# Mutating an antibody Fv against a molybdopterin synthase sulfur carrier subunit

The target is the molybdopterin synthase sulfur carrier subunit from a Hyphomicrobiales bacterium.

Target sequence: MHITLQTFGAFRQFGQNIRLELSDDAKVADLRSPLIAALAEFGANFDIAGLVGSSRFATETEILEEDAILHNGNLITILPPVSGG

Starting Fv, numbered sequentially along each chain: VH: EVQLVESGPALVKPTQTLTLTCSFSGFSLSQLILELSWIRQPPGKALEWLALIESALDLPYITYSSSLKTRLTISKDTSKSQVVLTMTNMDPVDTATYYCARQKVPSDEDDLYFDLWGRGTLVTVSS VL: QPVLTQPPSASGTPGQRVTISCSGSSSNIGRYGVSWYQQVPGTAPKLLIYGNSNRPSGVPDRFSGSKSATSASLAISGLQSEDEADYYCAAIDDSNPSALVFGGGTKLTVL

The two are predicted to dock like this:
Amino acid sequence: MHITLQTFGAFRQFGQNIRLELSDDAKVADLRSPLIAALAEFGANFDIAGLVGSSRFATETEILEEDAILHNGNLITILPPVSGG
Amino acid sequence: EVQLVESGPALVKPTQTLTLTCSFSGFSLSQLILELSWIRQPPGKALEWLALIESALDLPYITYSSSLKTRLTISKDTSKSQVVLTMTNMDPVDTATYYCARQKVPSDEDDLYFDLWGRGTLVTVSS
Amino acid sequence: QPVLTQPPSASGTPGQRVTISCSGSSSNIGRYGVSWYQQVPGTAPKLLIYGNSNRPSGVPDRFSGSKSATSASLAISGLQSEDEADYYCAAIDDSNPSALVFGGGTKLTVL
């Protein structure tokens, strides 16, 4: 499946949207490794793995649990920690 | 049905602090994601972006115009459906119409746009 | 110097096609989508175009947008007297990815 993550806060510097490819049975937790890989070009001067690891994922109405099932066409936003910028 | 309305003083004296309120309706306040900016326009001049508040759950993410950041504070009052902008040390050059606007990101482009604008409120700074 | 440059004025007669340009750089229009706003005197801006060429619901199809390299263009076909307004382009600039920078605006006069 294709997932588009909308950026928020500290993630804005990497673009407005981040596109990932995942298996059709992927869970929210499965977003983190491909996301770190997609942002690797920014890692020379920034702790990408730390930022992604401390971030949460959300829809417009709820924070997603790590074991929640992803569906193609979900609108997902990545929420960085407020103070960790 | 979705509306933004700015309110605040029409006249402010130099050195005073301006406080503006953006009231929003037609939104669910339980919605997790809300992005609002303040934008101003001096009479007969171009639009100038001032500040962004990106609200999710508990704490907002805030970005200010680099040239004005020492004078600006933006906050959200969820219980009142309001976003508040404070601008210190007002000067006659700050005379402008002040707008709040809702920000959107399209899923198919690396873009930002303002899809909904308040009517604006004119603030005159004069002795 | 404005980051995005627009001609300060443009004019046309009813029924004409007019274009309004917006010149930027590789740090803004060259990387990010362009939006256009119409401002009728005494009113708030209204979104006309986003993502270079998309029209929101309610915007007539005689308004169109395009982008080439680091420049964008708004075209208005079948010009009407009600199109007399100020027009602003906007885009993200790399200096602040959370905000739009606006062009200086173009005053369109319908003769």

All structures and binding changes described here are computational predictions, unconfirmed by measurement.

## Heavy-chain I33L+E54L

The I33L+E54L design is inferior to the start by the score and is dropped. In the starting design, heavy-chain I33 in CDR-H1 rests against target F8 and T77, while heavy-chain E54 in CDR-H2 lies against target F8 and forms a salt bridge with target R12. Leucine cannot keep that charge pair, a plausible cost. However, the mutant cannot be placed reliably on the target, and either mutation could be responsible.

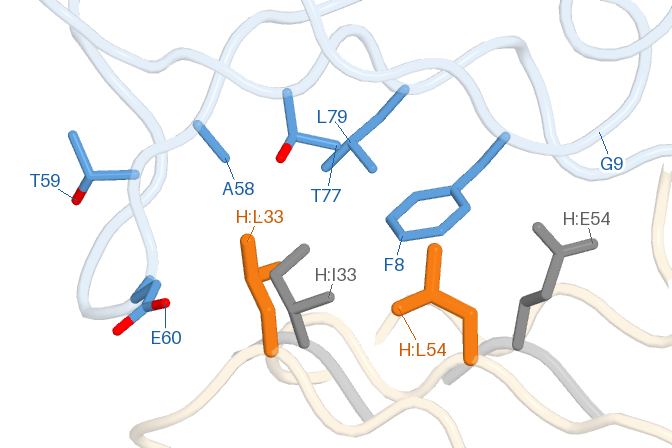
Heavy-chain I33L+E54L near target F8, T77 and L79, with old side chains gray, new ones orange and target residues blue. Dashes in these pictures mark polar contacts in a single prediction; the discussion ignores those that don't recur across predictions.

## Heavy-chain E54D+L57Y

E54D+L57Y is predicted to weaken binding greatly, so the start remains the best design so far. Aspartate keeps the charge of heavy-chain E54 but has less reach toward target R12. Tyrosine puts a bulky ring where heavy-chain L57, also in CDR-H2, meets target I63. Either could spoil the fit, but there is no trustworthy model of this complex to inspect.

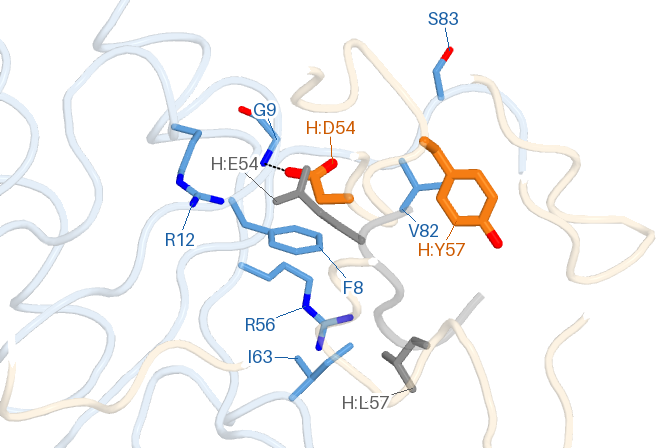
Heavy-chain E54D+L57Y with target F8, R12 and I63.

## Light-chain A99G

Predicted binding is essentially unchanged by A99G, which is not kept. Neither alanine nor glycine at this CDR-L3 position makes a lasting target contact, so the missing methyl group probably matters little.

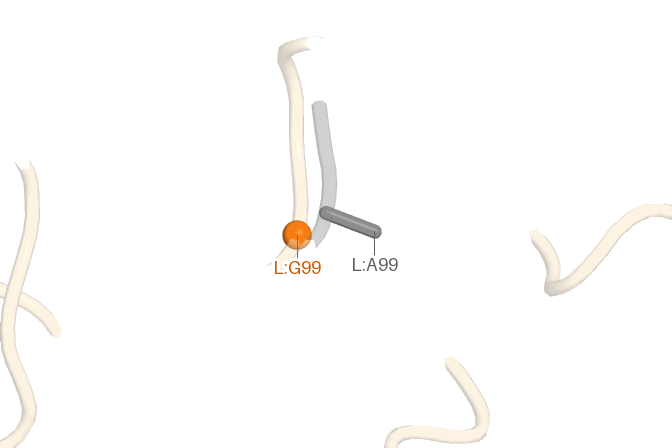
Light-chain A99G, with no target residue close enough to draw.

## Heavy-chain S30N+S107P

S30N+S107P is predicted to stabilize the complex and becomes the best design so far. In CDR-H1, heavy-chain S30 only grazes target T61, and asparagine grazes target E60 as well. In CDR-H3, the backbone at position 107 hydrogen-bonds to target R19 before and after. Such similar contacts do not explain the gain. Proline may steady the loop by restricting backbone rotation, but its contribution is not isolated.

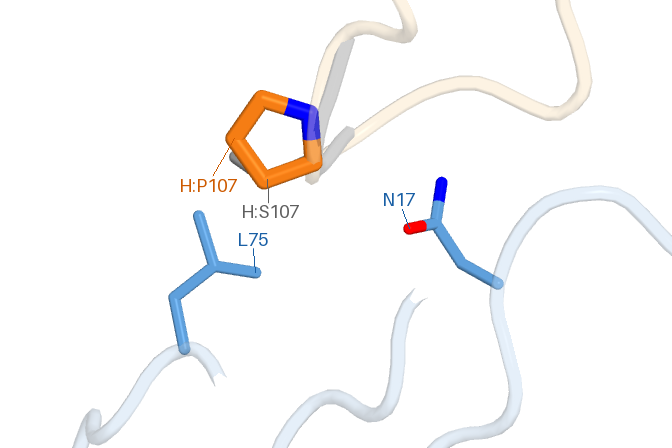
Heavy-chain S107P with target N17 and L75.

## Heavy-chain E35D+P107S

E35D+P107S is predicted to impair binding and is discarded. Heavy-chain E35 in CDR-H1 lies against target F8 and forms a salt bridge with target R12, whereas the shorter aspartate scarcely reaches either. The restored serine at 107 makes only glancing contacts, without the bond to target R19.

Elsewhere, heavy-chain L32 and E54 lose their hydrogen bonds to the backbone of target E60 and G9, respectively, although heavy-chain A56 gains contact with target F8. The disturbance seems to spread beyond the mutated sites.

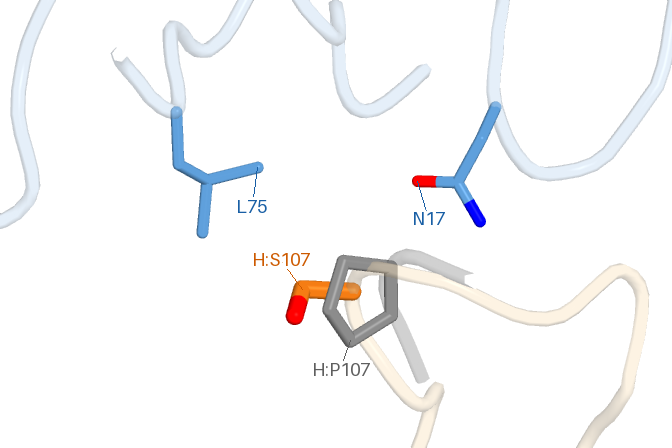
Heavy-chain P107S with target N17 and L75.

## Heavy-chain E35K

E35K is predicted to strengthen binding and is carried forward. The salt bridge to target R12 disappears, and lysine places a positive charge near that arginine, normally a penalty. In exchange, it hydrogen-bonds to the backbone of target T7, and heavy-chain I33 settles back against target T77. Lysine's long, flexible chain and hydrogen-bond donor may outweigh the repulsion, so charge pairing alone is a poor guide here.

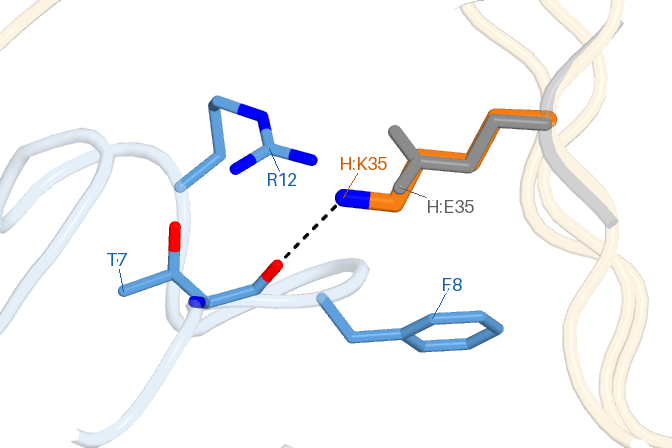
Heavy-chain E35K with target T7, F8 and R12.

## Heavy-chain I33A+K35V

By the score, I33A+K35V is far inferior to the best design so far, and it is dropped. Alanine at 33 loses target T77 and only skims target F8. Valine at 35 has no side-chain donor for target T7 and makes no persistent contact. Contacts also shift around target T61 and E62, and heavy-chain V105 loses its backbone hydrogen bond to target Q6. Shortening both side chains probably leaves this patch underfilled.

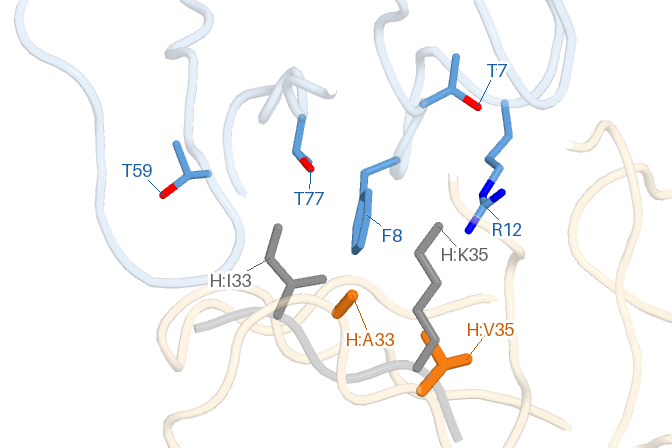
Heavy-chain I33A+K35V with target T7, F8, R12 and T77.

## Heavy-chain E54D

On its own, E54D is predicted to destabilize the complex severely, so glutamate stays. In the best design so far, heavy-chain E54 lies against target F8, hydrogen-bonds to the backbone of target G9 and pairs with target R12. The mutant's placement is too uncertain to give contacts. Since aspartate keeps the charge and removes just one methylene group, reach and geometry appear essential. This mutation could also account for the earlier E54D+L57Y result.

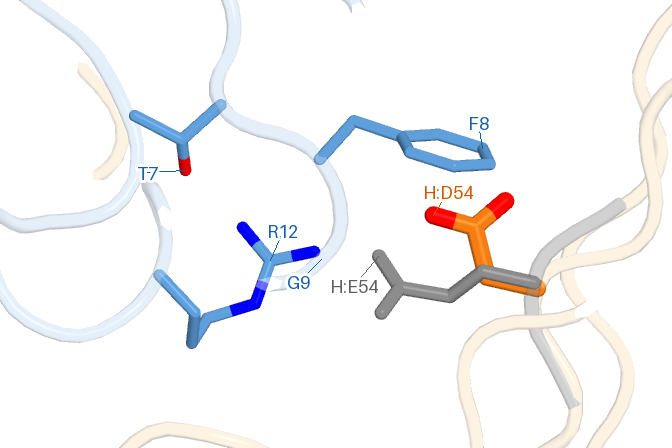
Heavy-chain E54D laid onto the earlier design's pose, with target F8, G9 and R12.

## Heavy-chain Q103E+E109L

Q103E+E109L, both in CDR-H3, is predicted to improve binding and becomes the best design so far. Glutamine at 103 has no stable target contact, but glutamate forms a salt bridge with target R12, giving that arginine another acidic partner after the loss of heavy-chain E35. Position 109 keeps its backbone hydrogen bond to target N17. The salt bridge is an appealing explanation, although the leucine may also contribute.

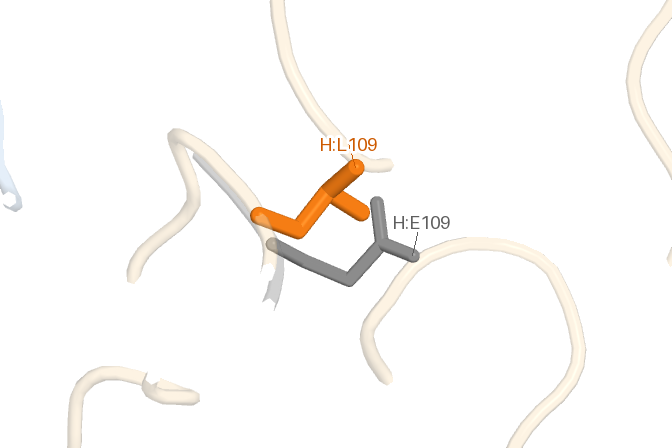
Heavy-chain E109L, with no target residue close enough to draw.

## Heavy-chain L112I

The L112I design is about level by the score and is not adopted. Leucine at this CDR-H3 position brushes target R12 and Q16. Isoleucine sits more firmly against Q16, and heavy-chain D108 gains a backbone hydrogen bond to target R19. Added contacts evidently do not guarantee stronger predicted binding.

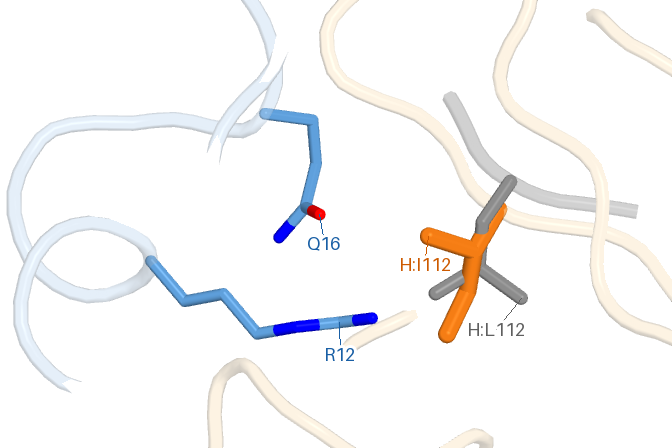
Heavy-chain L112I with target R12 and Q16.

## Heavy-chain P106N+P107D

P106N+P107D is predicted to weaken binding, and both prolines are retained. The new residues preserve the backbone hydrogen bonds to target N17 and R19. Neighboring heavy-chain V105, however, loses its bond to target Q6 and its packing against target Q16. The prolines may hold CDR-H3 in a shape that positions this neighbor.

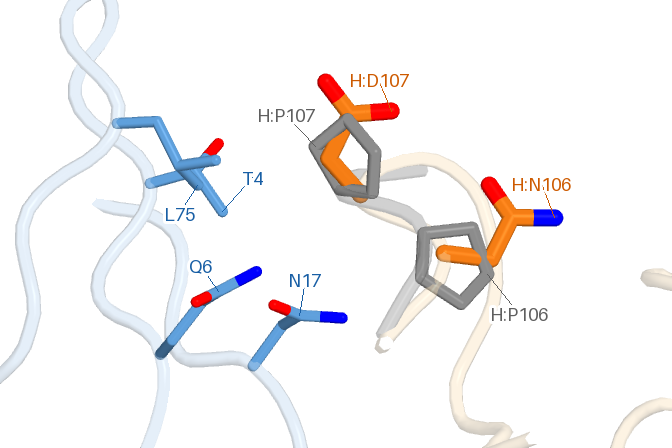
Heavy-chain P106N+P107D with target T4, Q6, N17 and L75.

## Heavy-chain L32Y+A56P

With L32Y+A56P, predicted binding stays about the same, and neither mutation is kept. Heavy-chain L32 makes a backbone-to-backbone hydrogen bond with target E60 and lies along target T61, E62 and I63, whereas tyrosine simply leans on E60. Proline at 56 keeps alanine's contact with target L79 and adds target F8. Heavy-chain L57 picks up target T61 and E62, while heavy-chain N30, I33 and V105 lose interactions. Gains and losses may roughly cancel.

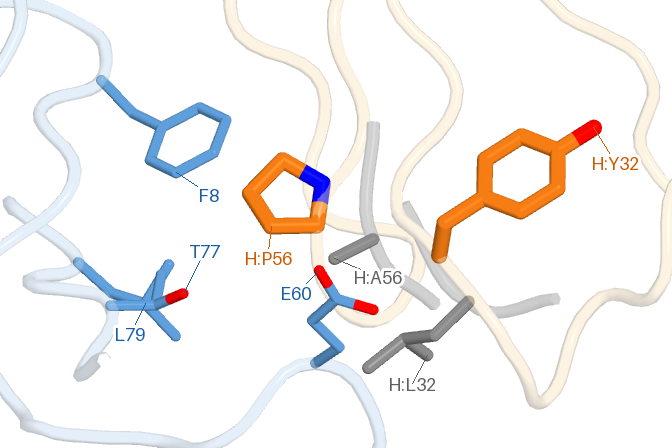
Heavy-chain L32Y+A56P with target F8, E60, T77 and L79, the old binder laid onto the new pose.

## Heavy-chain S55A

S55A is neutral by the score, so serine stays. Both residues at this CDR-H2 position only skim target F8, suggesting that the hydroxyl adds little.

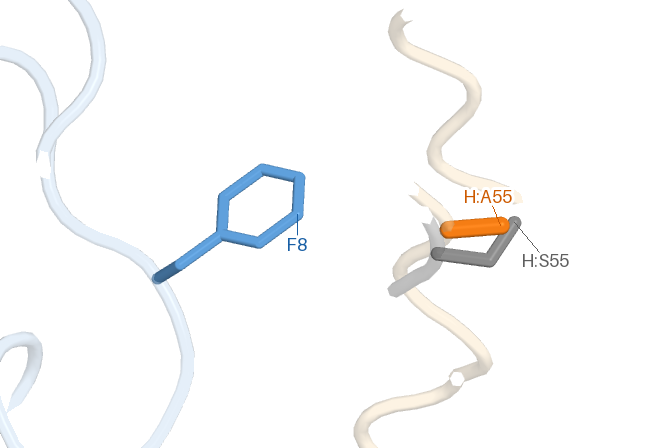
Heavy-chain S55A with target F8.

## Heavy-chain S55F+E103V

S55F+E103V is predicted to destabilize the complex and is set aside. Despite its size, phenylalanine at 55 still only grazes target F8. Valine at 103 gives up the salt bridge with target R12 and finds no lasting replacement. This fits a useful role for heavy-chain E103, although a cost from the phenylalanine cannot be excluded.

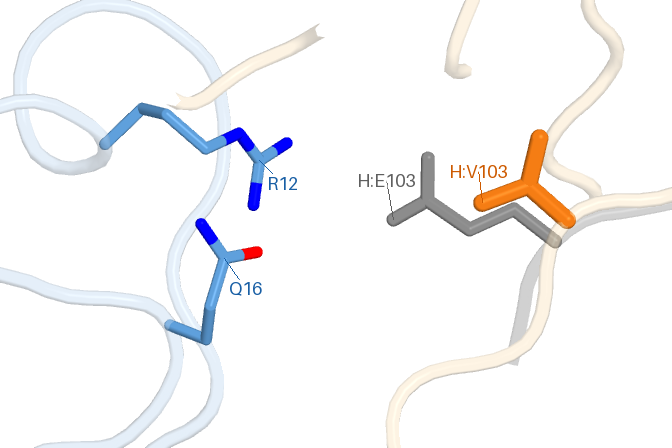
Heavy-chain E103V with target R12 and Q16.

## Heavy-chain L29P+D111S

The L29P+D111S design is superior by the score, and both mutations are kept. Position 29 in CDR-H1 has no sustained target contact before or after, and position 111 in CDR-H3 only brushes target Q16 in either form. The contacts do not explain the gain, and an effect on loop shape is only a possibility.

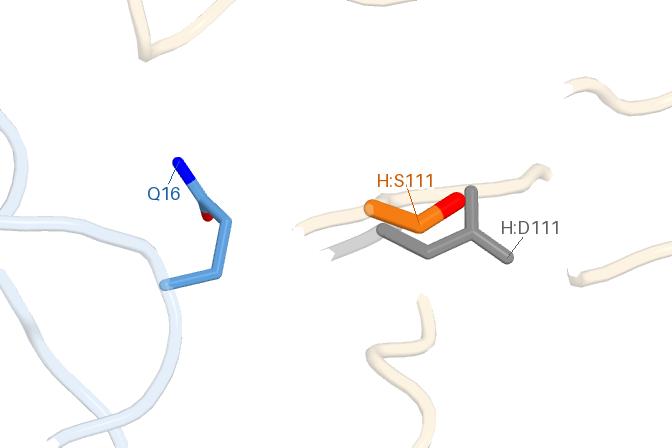
Heavy-chain D111S with target Q16.

## The resulting design

The best design overall carries heavy-chain L29P+S30N+E35K+Q103E+S107P+E109L+D111S with an unchanged light chain. It is far superior to the start by the score, and its interface is predicted with confidence.

Final sequence: VH: EVQLVESGPALVKPTQTLTLTCSFSGFSPNQLILKLSWIRQPPGKALEWLALIESALDLPYITYSSSLKTRLTISKDTSKSQVVLTMTNMDPVDTATYYCAREKVPPDLDSLYFDLWGRGTLVTVSS VL: QPVLTQPPSASGTPGQRVTISCSGSSSNIGRYGVSWYQQVPGTAPKLLIYGNSNRPSGVPDRFSGSKSATSASLAISGLQSEDEADYYCAAIDDSNPSALVFGGGTKLTVL

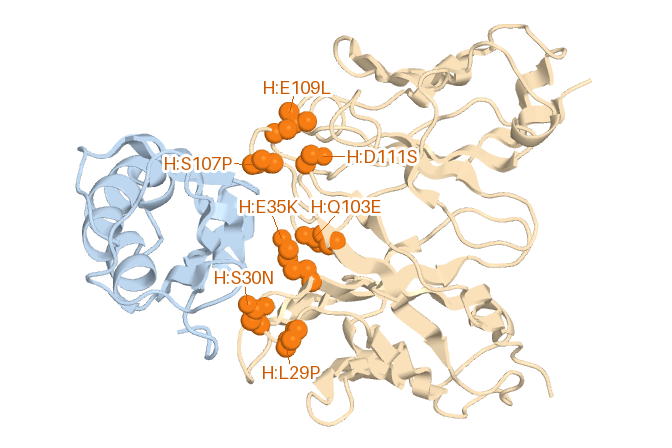
The whole final complex, with the target pale blue, the binder pale orange and side chains that differ from the start as orange spheres.

## What this target wants from a binder

The predictions favor side chains long enough to reach the patch around target F8 and R12. The clearest case is glutamate at heavy-chain 54. Another glutamate at heavy-chain 103 and a hydrophobic isoleucine at heavy-chain 33 also appear helpful, though that evidence comes from paired mutations. At heavy-chain 35, lysine is favored over glutamate. In the final model it lies against target F8 without the bond to target T7, so its advantage may not rest on that bond.

Around this patch, heavy-chain L32 and L57 cover target I63, heavy-chain Y61 spans target F8, G9, P80 and V82, and light-chain I92 and P97 meet target Q16. These contacts are present in both the starting and final models, but their side-chain preferences are not established. CDR-H3 holds target Q6 and N17 largely through its backbone, and the favored designs have prolines at heavy-chain 106 and 107.

The predictions argue against shortening heavy-chain E54 even with its charge preserved, trimming heavy-chain I33 and K35 together, or replacing both CDR-H3 prolines. Giving up the salt bridge from heavy-chain E103 to target R12 also looks unfavorable.